Mutations in a minibinder designed against D,D-heptose 1,7-bisphosphate phosphatase

The target was D,D-heptose 1,7-bisphosphate phosphatase from Actinomycetes.

Target sequence: MLFDRDGTLIRDVPYNGDPDLVEPMPGAIEALHRLRHADVPVAVVTNQSGVAKGLLTPDEMDQVNAKVEELLGPFDAWAICVHDDADGCTCRKPAPGLVIRAAAVLDVSPRDCVVVGDIGRDMEAARAAGARGILVPTQETLREEITQAAEVADDLIDVVDRVLSDAESPVPAAAAPWARAMGWSRW

Starting binder sequence: QHNRPSIPFYEDLATGHIIAIVRKGTLELRLDLDGYDEAAVRAFLRANGLPQRDVDRLVRFIERFLAAQ

The predicted pose of the binder on its target:
């Protein structure tokens, strides 16, 4: 499970450099607890363009991320892009670089990853990496992004319910042709 | 639940080098991974008090991240 930070795991505070303003999204603590109890690896993939814009320092970004780890951690991986759009990097979402790197650290194929975010940029990064994308809208999510998303969930608990339900109902490759075509198997 | 370190990765804007932040409890280490040398990284992590199992796991993560560039 690969999560966006802002608007998904924690309330979005634009360019936040203050760890005291970090607030978990509703259901985030329980969702992560259930995933960890099920031995599902969890990671953070985040754009932090405030660093490139000079609106926060790398040290301030690191302090905010340490608070996220304290409240919601431990995460099995973190991949962070500090670039702005003008920098032309390969990591900033909607490019797939953060998803690919987080999946590599976890020693899993991007095809076996689920990317969870609140905006279309997260869904495009998932698609570009060949991962499953699940949109969890906020008030800041555009209506167009909701209609274009392949999969929309109400909240993080709904996401976890879907993901764990798929894992708990494995189908033997010989018994369900559609499950084999999708690459699902019991281990 | 294990008390294991975290290791965020990002690219430094000034140098273009990959930076890793190793964090465990109150310990915070900044690693510049340009010219990555496994033995030097292992020695640095051990010198800062990380047990061998943490060092082994962190080095695996670094090498996987760098290979995915």
């Amino acid at each position: 499970m690969l999560f966006d930070r802002d608007g998904t795991l924690i309330r979005d505070v634009p360019y936040n450099g203050d760890p005291d303003l970090v607030e978990p999204m509703p259901g985030a603590i329980e969702a992560l607890h259930r995933l960890r109890h099920a031995d599902v690896p969890v990671a953070v993939v985040t754009n932090q363009s405030g660093v490139a814009k000079g609106l926060l320092t790398p040290d301030e970004m690191d302090q905010v991320n340490a608070k996220v780890e304290e409240l919601l951690g431990p995460f099995d991986a973190w991949a962070i892009c500090v670039h702005d759009d003008a920098d032309g990097c390969t990591c900033r979402k909607p490019a797939p670089g953060l998803v690919i790197r987080a999946a590599a650290v976890l020693d899993v194929s991007p095809r076996d990853c689920v990317v969870v975010g609140d905006i279309g940029r997260d869904m495009e990064a998932a698609r570009a990496a060949g991962a499953r994308g699940i949109l969890v809208p906020t008030q800041e999510t555009l209506r167009e992004e909701i209609t274009q998303a392949a999969e929309v969930a109400d909240d993080l608990i709904d996401v976890v319910d879907r993901v764990l339900s798929d894992a708990e109902s494995p189908v033997p490759a010989a018994a369900a042709p559609w499950a084999r075509a999708m690459g699902w198997s019991r281990w | 639940q294990h008390n294991r370190p975290s290791i965020p990765f990002y690219e430094d804007l000034a140098t273009g080098h990959i930076i890793a932040i190793v964090r465990k409890g109150t310990l915070e280490l900044r690693l510049d991974l340009d010219g990555y040398d496994e033995a030097a990284v292992r020695a640095f992590l051990r010198a800062n008090g990380l047990p061998q199992r943490d060092v082994d796991r962190l080095v695996r993560f670094i090498e996987r991240f760098l290979a995915a560039q």

All structures and outcomes described here are computed predictions, plausible but untested by experiment.

The first variant combined E11S, R64Y and F65I and ranked far lower than the starting design. No reliable binding arrangement was predicted. Originally, Glu11 in the binder's first strand lay against target His83. In the binder's second helix, Arg64 formed a salt bridge with target Asp107 and a hydrogen bond to the Val105 backbone, while Phe65 rested on target Arg101 and Val105. Tyrosine cannot replace arginine's charge, but the loss could not be assigned to any one mutation.

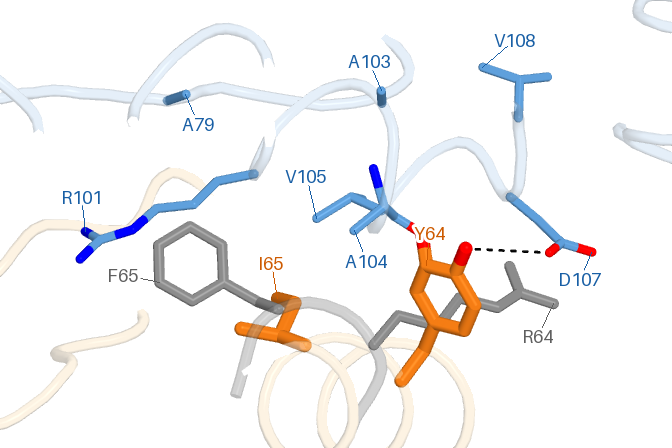
R64Y and F65I near target Arg101, Val105 and Asp107, with old side chains in gray, new ones in orange and target residues in blue. Dashes in these pictures mark polar contacts in a single prediction; some don't hold up in repeat predictions, and the text doesn't count them.

With E11K, E28K and F61Y, the design also ranked far lower. Binder Glu28, in the third strand, had sat close to the like-charged target Asp62, whereas Lys28 formed salt bridges with target Asp59 and Asp62. Binder Lys11 still touched target His83, and Tyr61 still touched target Val105. However, the binder shifted, losing the hydrogen bonds from its Ser6 to target Glu69 and from its Arg23 to the target Asp62 backbone. The new charge pairs apparently did not make up for the wider disturbance.

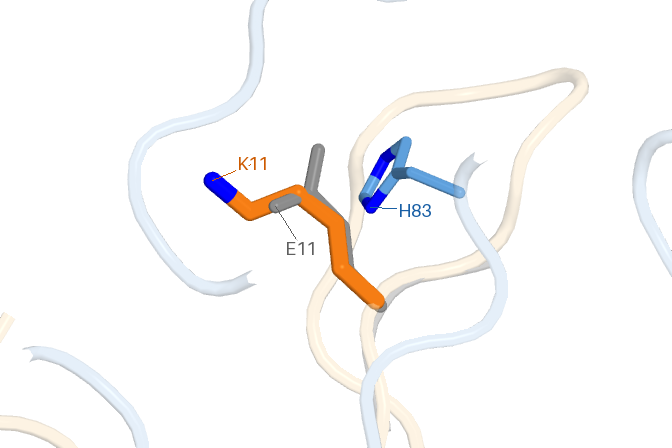
E11K beside target His83.

A variant carrying L13F, R57E and F61R ranked lower. Leu13, in a binder loop, had nestled among target Val51, Ala52, Val82 and His83; phenylalanine reached only Ala52, suggesting a poorer fit for the rigid ring. Binder Arg57 had grazed target Asp76, while Glu57 made no lasting contact. Arg61 lay against target Val105, as phenylalanine had. The individual contributions remained unresolved.

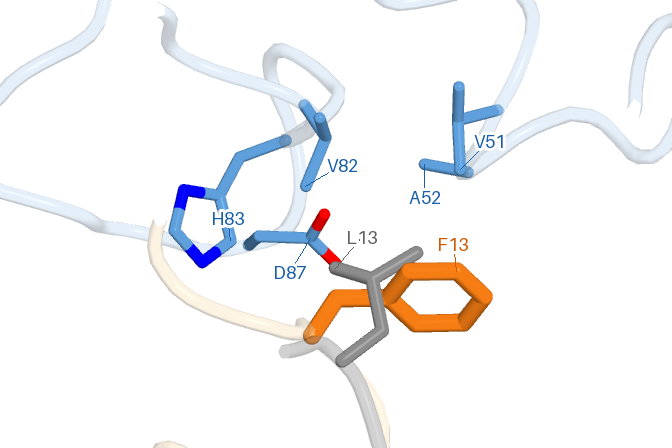
L13F among target Val51, Ala52, Val82 and His83.

H17Y, E28R and F65Y together ranked far lower, and the model could not place the binder with confidence. Binder His17, in the second strand, had made no persistent target contact, Glu28 had been near target Asp62, and Phe65 had covered target Arg101 and Val105. Without dependable new contacts, the cause was unclear.

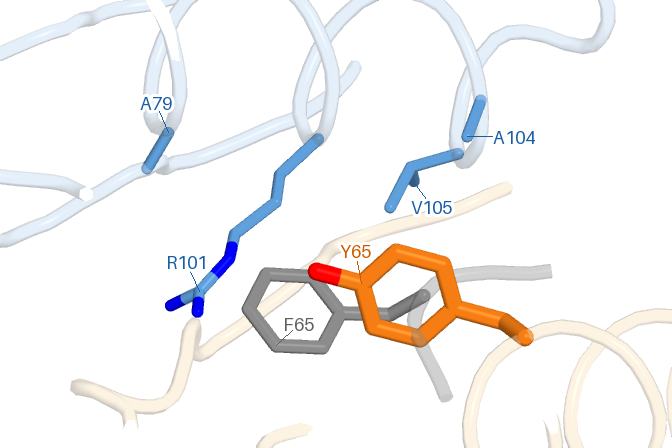
F65Y near target Arg101 and Val105.

The single mutation E11R ranked far lower. Binder Glu11 had lain against target His83, and with arginine no convincing complex emerged. This implied that the site was sensitive to the reversed charge, the greater bulk, or both.

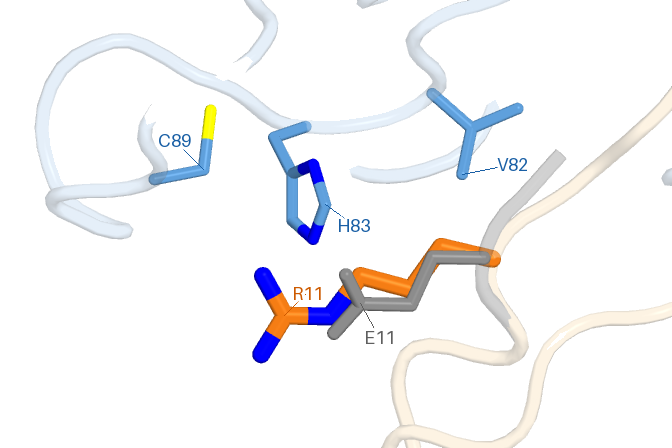
E11R, overlaid on the earlier design's pose, near target Val82 and His83.

F65Y alone ranked higher and became the current lead. Binder Tyr65 retained phenylalanine's contacts with target Arg101 and Val105, and binder Arg4 gained one with target Pro74. An aromatic ring with a polar tip may suit a surface that is partly hydrophobic and partly charged, although no new hydrogen bond explained the gain. The earlier triple variant containing F65Y had therefore probably suffered from H17Y, E28R or the combination.

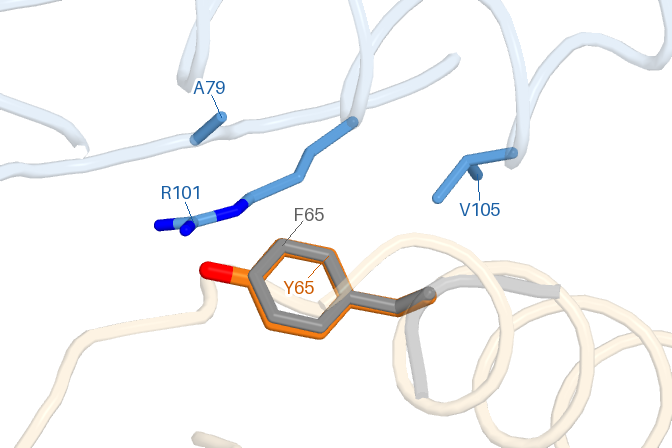
F65Y against target Arg101 and Val105.

Adding S6Q, L13I and R64K to the current lead produced a variant that ranked far lower. Binder Gln6 touched target Glu69 but lacked serine's hydrogen bond. Ile13 kept target Val51, Ala52 and Val82 but lost His83. Lys64 preserved the salt bridge with target Asp107, though not the hydrogen bond to the Val105 backbone. Binder Gln69 gained a hydrogen bond to target Arg101, while Arg4 left target Pro74. Several small losses may have added up.

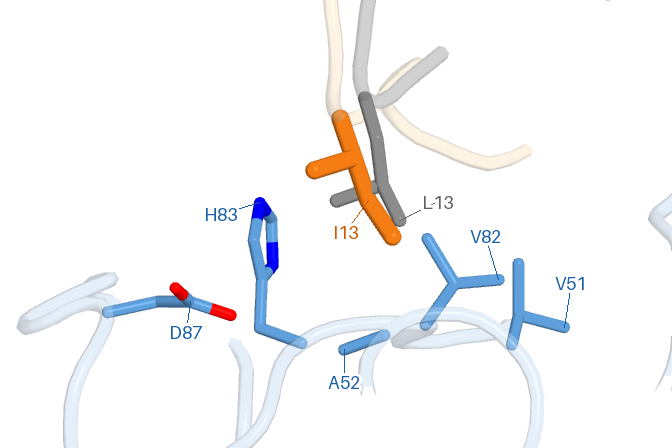
L13I among target Val51, Ala52, Val82 and His83.

The combination of E11D, R64N and A68D ranked far lower than the current lead and gave no trustworthy pose. It shortened the binder side chain at target His83, removed the positive partner of target Asp107, and put a charge where binder Ala68 had rested on target Arg101. Aspartate might in principle pair with that arginine, but any such benefit could not be seen here.

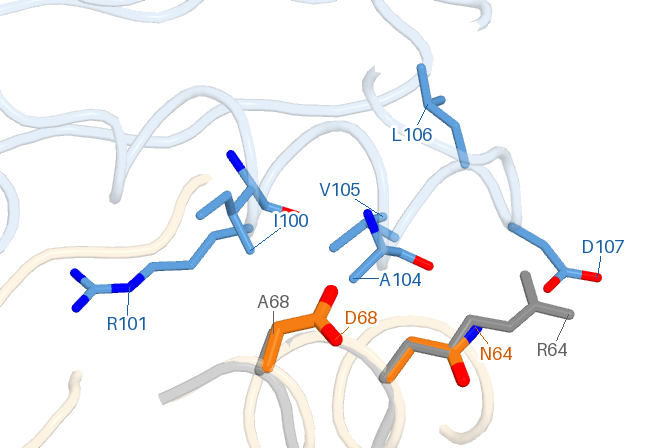
R64N and A68D, overlaid on the earlier design's pose, near target Arg101, Val105 and Asp107.

P8A, E28M and F61R together ranked higher, and this variant replaced the current lead. Binder Ala8 lay on target Trp78 as proline had, and neighboring Ile7 gained backbone hydrogen bonding with Trp78. Proline lacks an amide hydrogen and constrains the backbone, so its removal may have eased strand pairing. Neutral Met28 settled against target Asp62, removing a likely repulsion, and binder Tyr10 gained a hydrogen bond to the same aspartate. Arg61 kept the contact with target Val105 and added a salt bridge and a hydrogen bond to target Asp76, the latter through that residue's backbone. No mutation could be credited alone, and Arg61 had not made these bonds when combined with L13F and R57E.

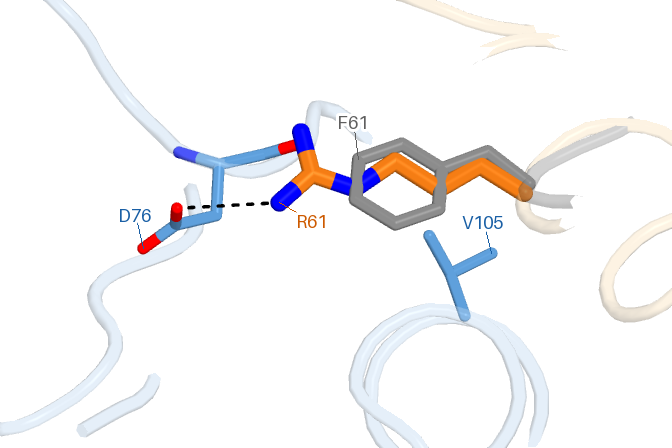
F61R beside target Asp76 and Val105.

R4K ranked about level with the current lead, which was retained. Arg4, in the binder's N-terminal loop, had formed a salt bridge with target Asp76; lysine merely brushed target Pro74, and the binder shifted. That bridge seemed dispensable, perhaps because binder Arg61 also paired with Asp76 in the current lead.

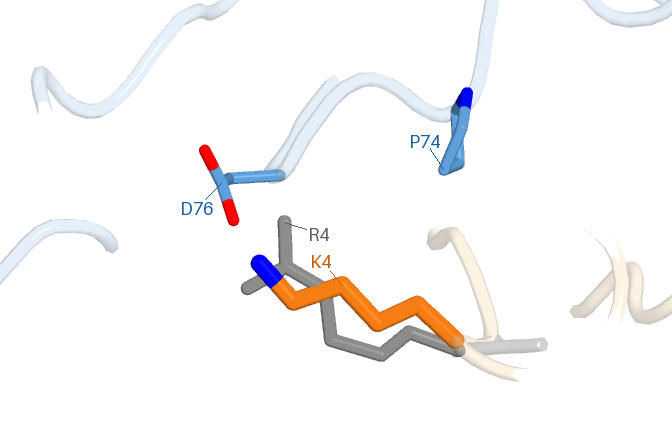
R4K near target Pro74 and Asp76.

The variant with S6P, F9A and R30L ranked far lower, and its position on the target was uncertain. Binder Ser6 had hydrogen-bonded to target Glu69, the Phe9 backbone had paired with target Trp78 and Ile80, and Arg30 had no stable target contact. Proline and a much smaller side chain could both have unsettled the pairing strand, though neither was tested separately.

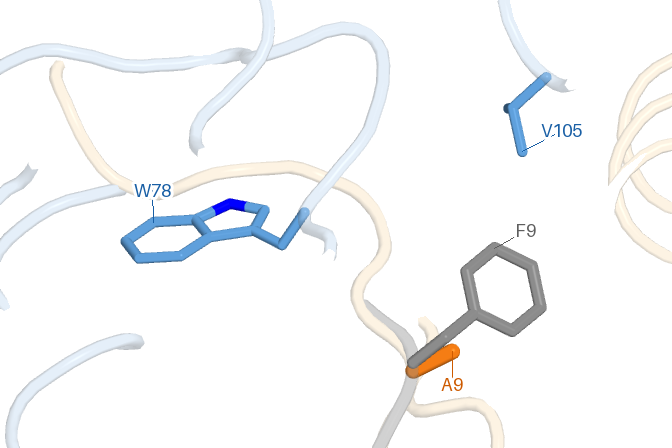
F9A, overlaid on the earlier design's pose, near target Trp78 and Val105.

Introducing R4Y, S6I and E11V left the design ranked far lower. Binder Tyr4 made no lasting contact in place of the salt bridge to target Asp76. Ile6 and Val11 still touched target Glu69 and His83, respectively, but these nonpolar side chains could not form the hydrogen bonds that serine and glutamate made in the current lead. Binder Tyr10 also lost target Asp62, while Gln69 gained a hydrogen bond to target Arg101. The loss of polar contacts along the strand was a plausible cause.

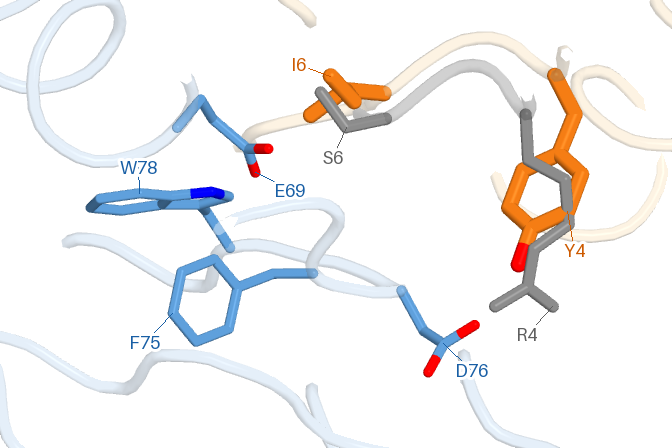
S6I and R4Y near target Glu69, Asp76 and Trp78.

Q69M left the ranking essentially unchanged and was not carried forward. At the binder's C-terminus, methionine lay against target Arg101 as glutamine had, and binder Tyr65 gained a hydrogen bond to that arginine. The terminal position appeared to accept either flexible side chain.

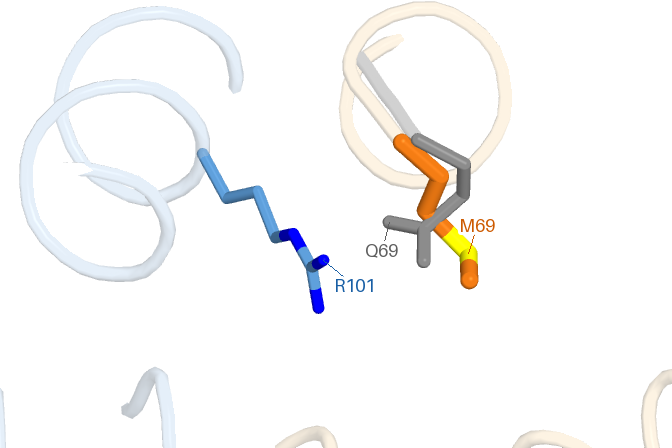
Q69M beside target Arg101.

On its own, E11K ranked far lower, with no well-defined complex. Lysine removed the carboxylate through which binder Glu11 hydrogen-bonded to target His83. Together with E11R, this argued against a positive charge here. The variants containing serine, aspartate or valine, though complicated by other mutations, were consistent with a need for both glutamate's reach and its chemistry.

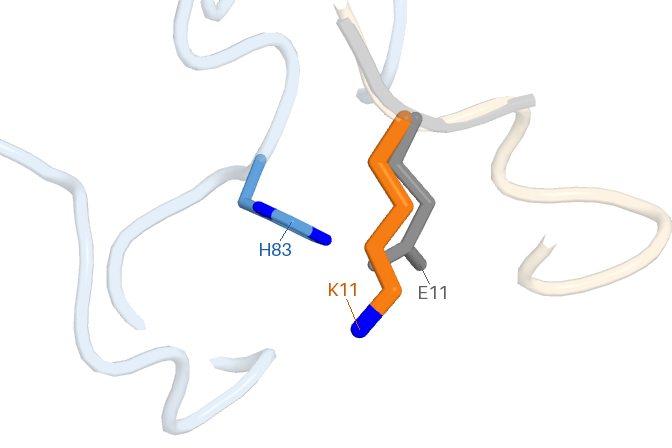
E11K, overlaid on the earlier design's pose, beside target His83.

F9I ranked far lower than the current lead. Binder Ile9 maintained the backbone hydrogen bonds with target Trp78 and Ile80, and the only loss noted was between binder Tyr10 and target Pro58. The contacts did not account for so large a drop. The phenylalanine ring may have supported the strand's position in a way that isoleucine could not.

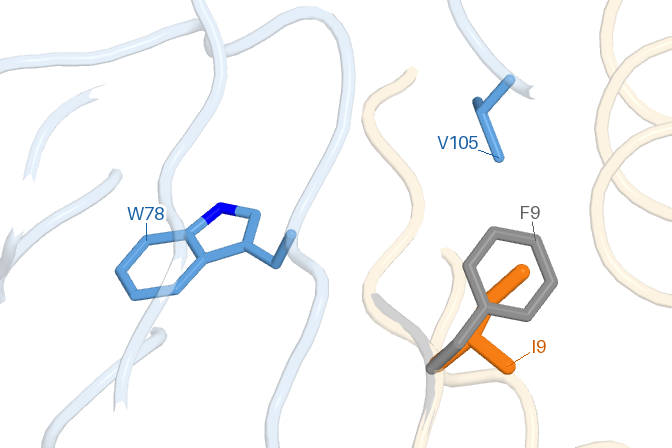
F9I near target Trp78 and Val105.

The best design overall carried P8A, E28M, F61R and F65Y. It ranked far higher than the starting design, and its interface was predicted with confidence.

Final binder sequence: QHNRPSIAFYEDLATGHIIAIVRKGTLMLRLDLDGYDEAAVRAFLRANGLPQRDVDRLVRRIERYLAAQ

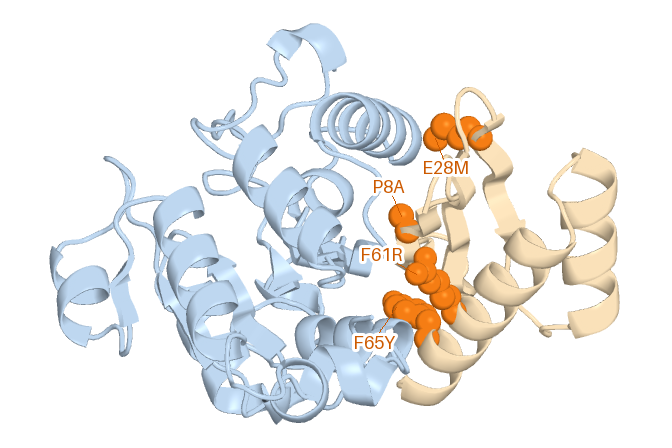
The final complex, with the target in pale blue, the binder in pale orange and side chains that differ from the start as orange spheres.

The predictions favored a binder strand paired through the backbones of residues 7 and 9 with target Trp78 and Ile80. Along it, the clearest side-chain preferences were Phe9 over isoleucine and Glu11, facing target His83, over either lysine or arginine. Binder Tyr10 spanned target Pro58, Met61, Asp62, Ile80 and Val82 but was never varied. Combined mutations suggested, less firmly, keeping a small hydrogen-bonding serine at binder position 6 for target Glu69, avoiding proline in this strand, and retaining Leu13 for the patch around target Val51 and Val82.

On the binder's second helix, the predictions favored Tyr65 against target Arg101 and Val105 and, with less certainty, arginines at 57 and 61 for target Asp76 and at 64 for target Asp107. Near target Asp62, neutral Met28 belonged to an improved variant, whereas positive residues appeared only in much lower-ranked combinations. Binder positions 4 and 69 tolerated lysine and methionine, respectively. Elsewhere, even conservative substitutions were risky, and a new salt bridge or hydrogen bond did not ensure a higher rank when established contacts were lost.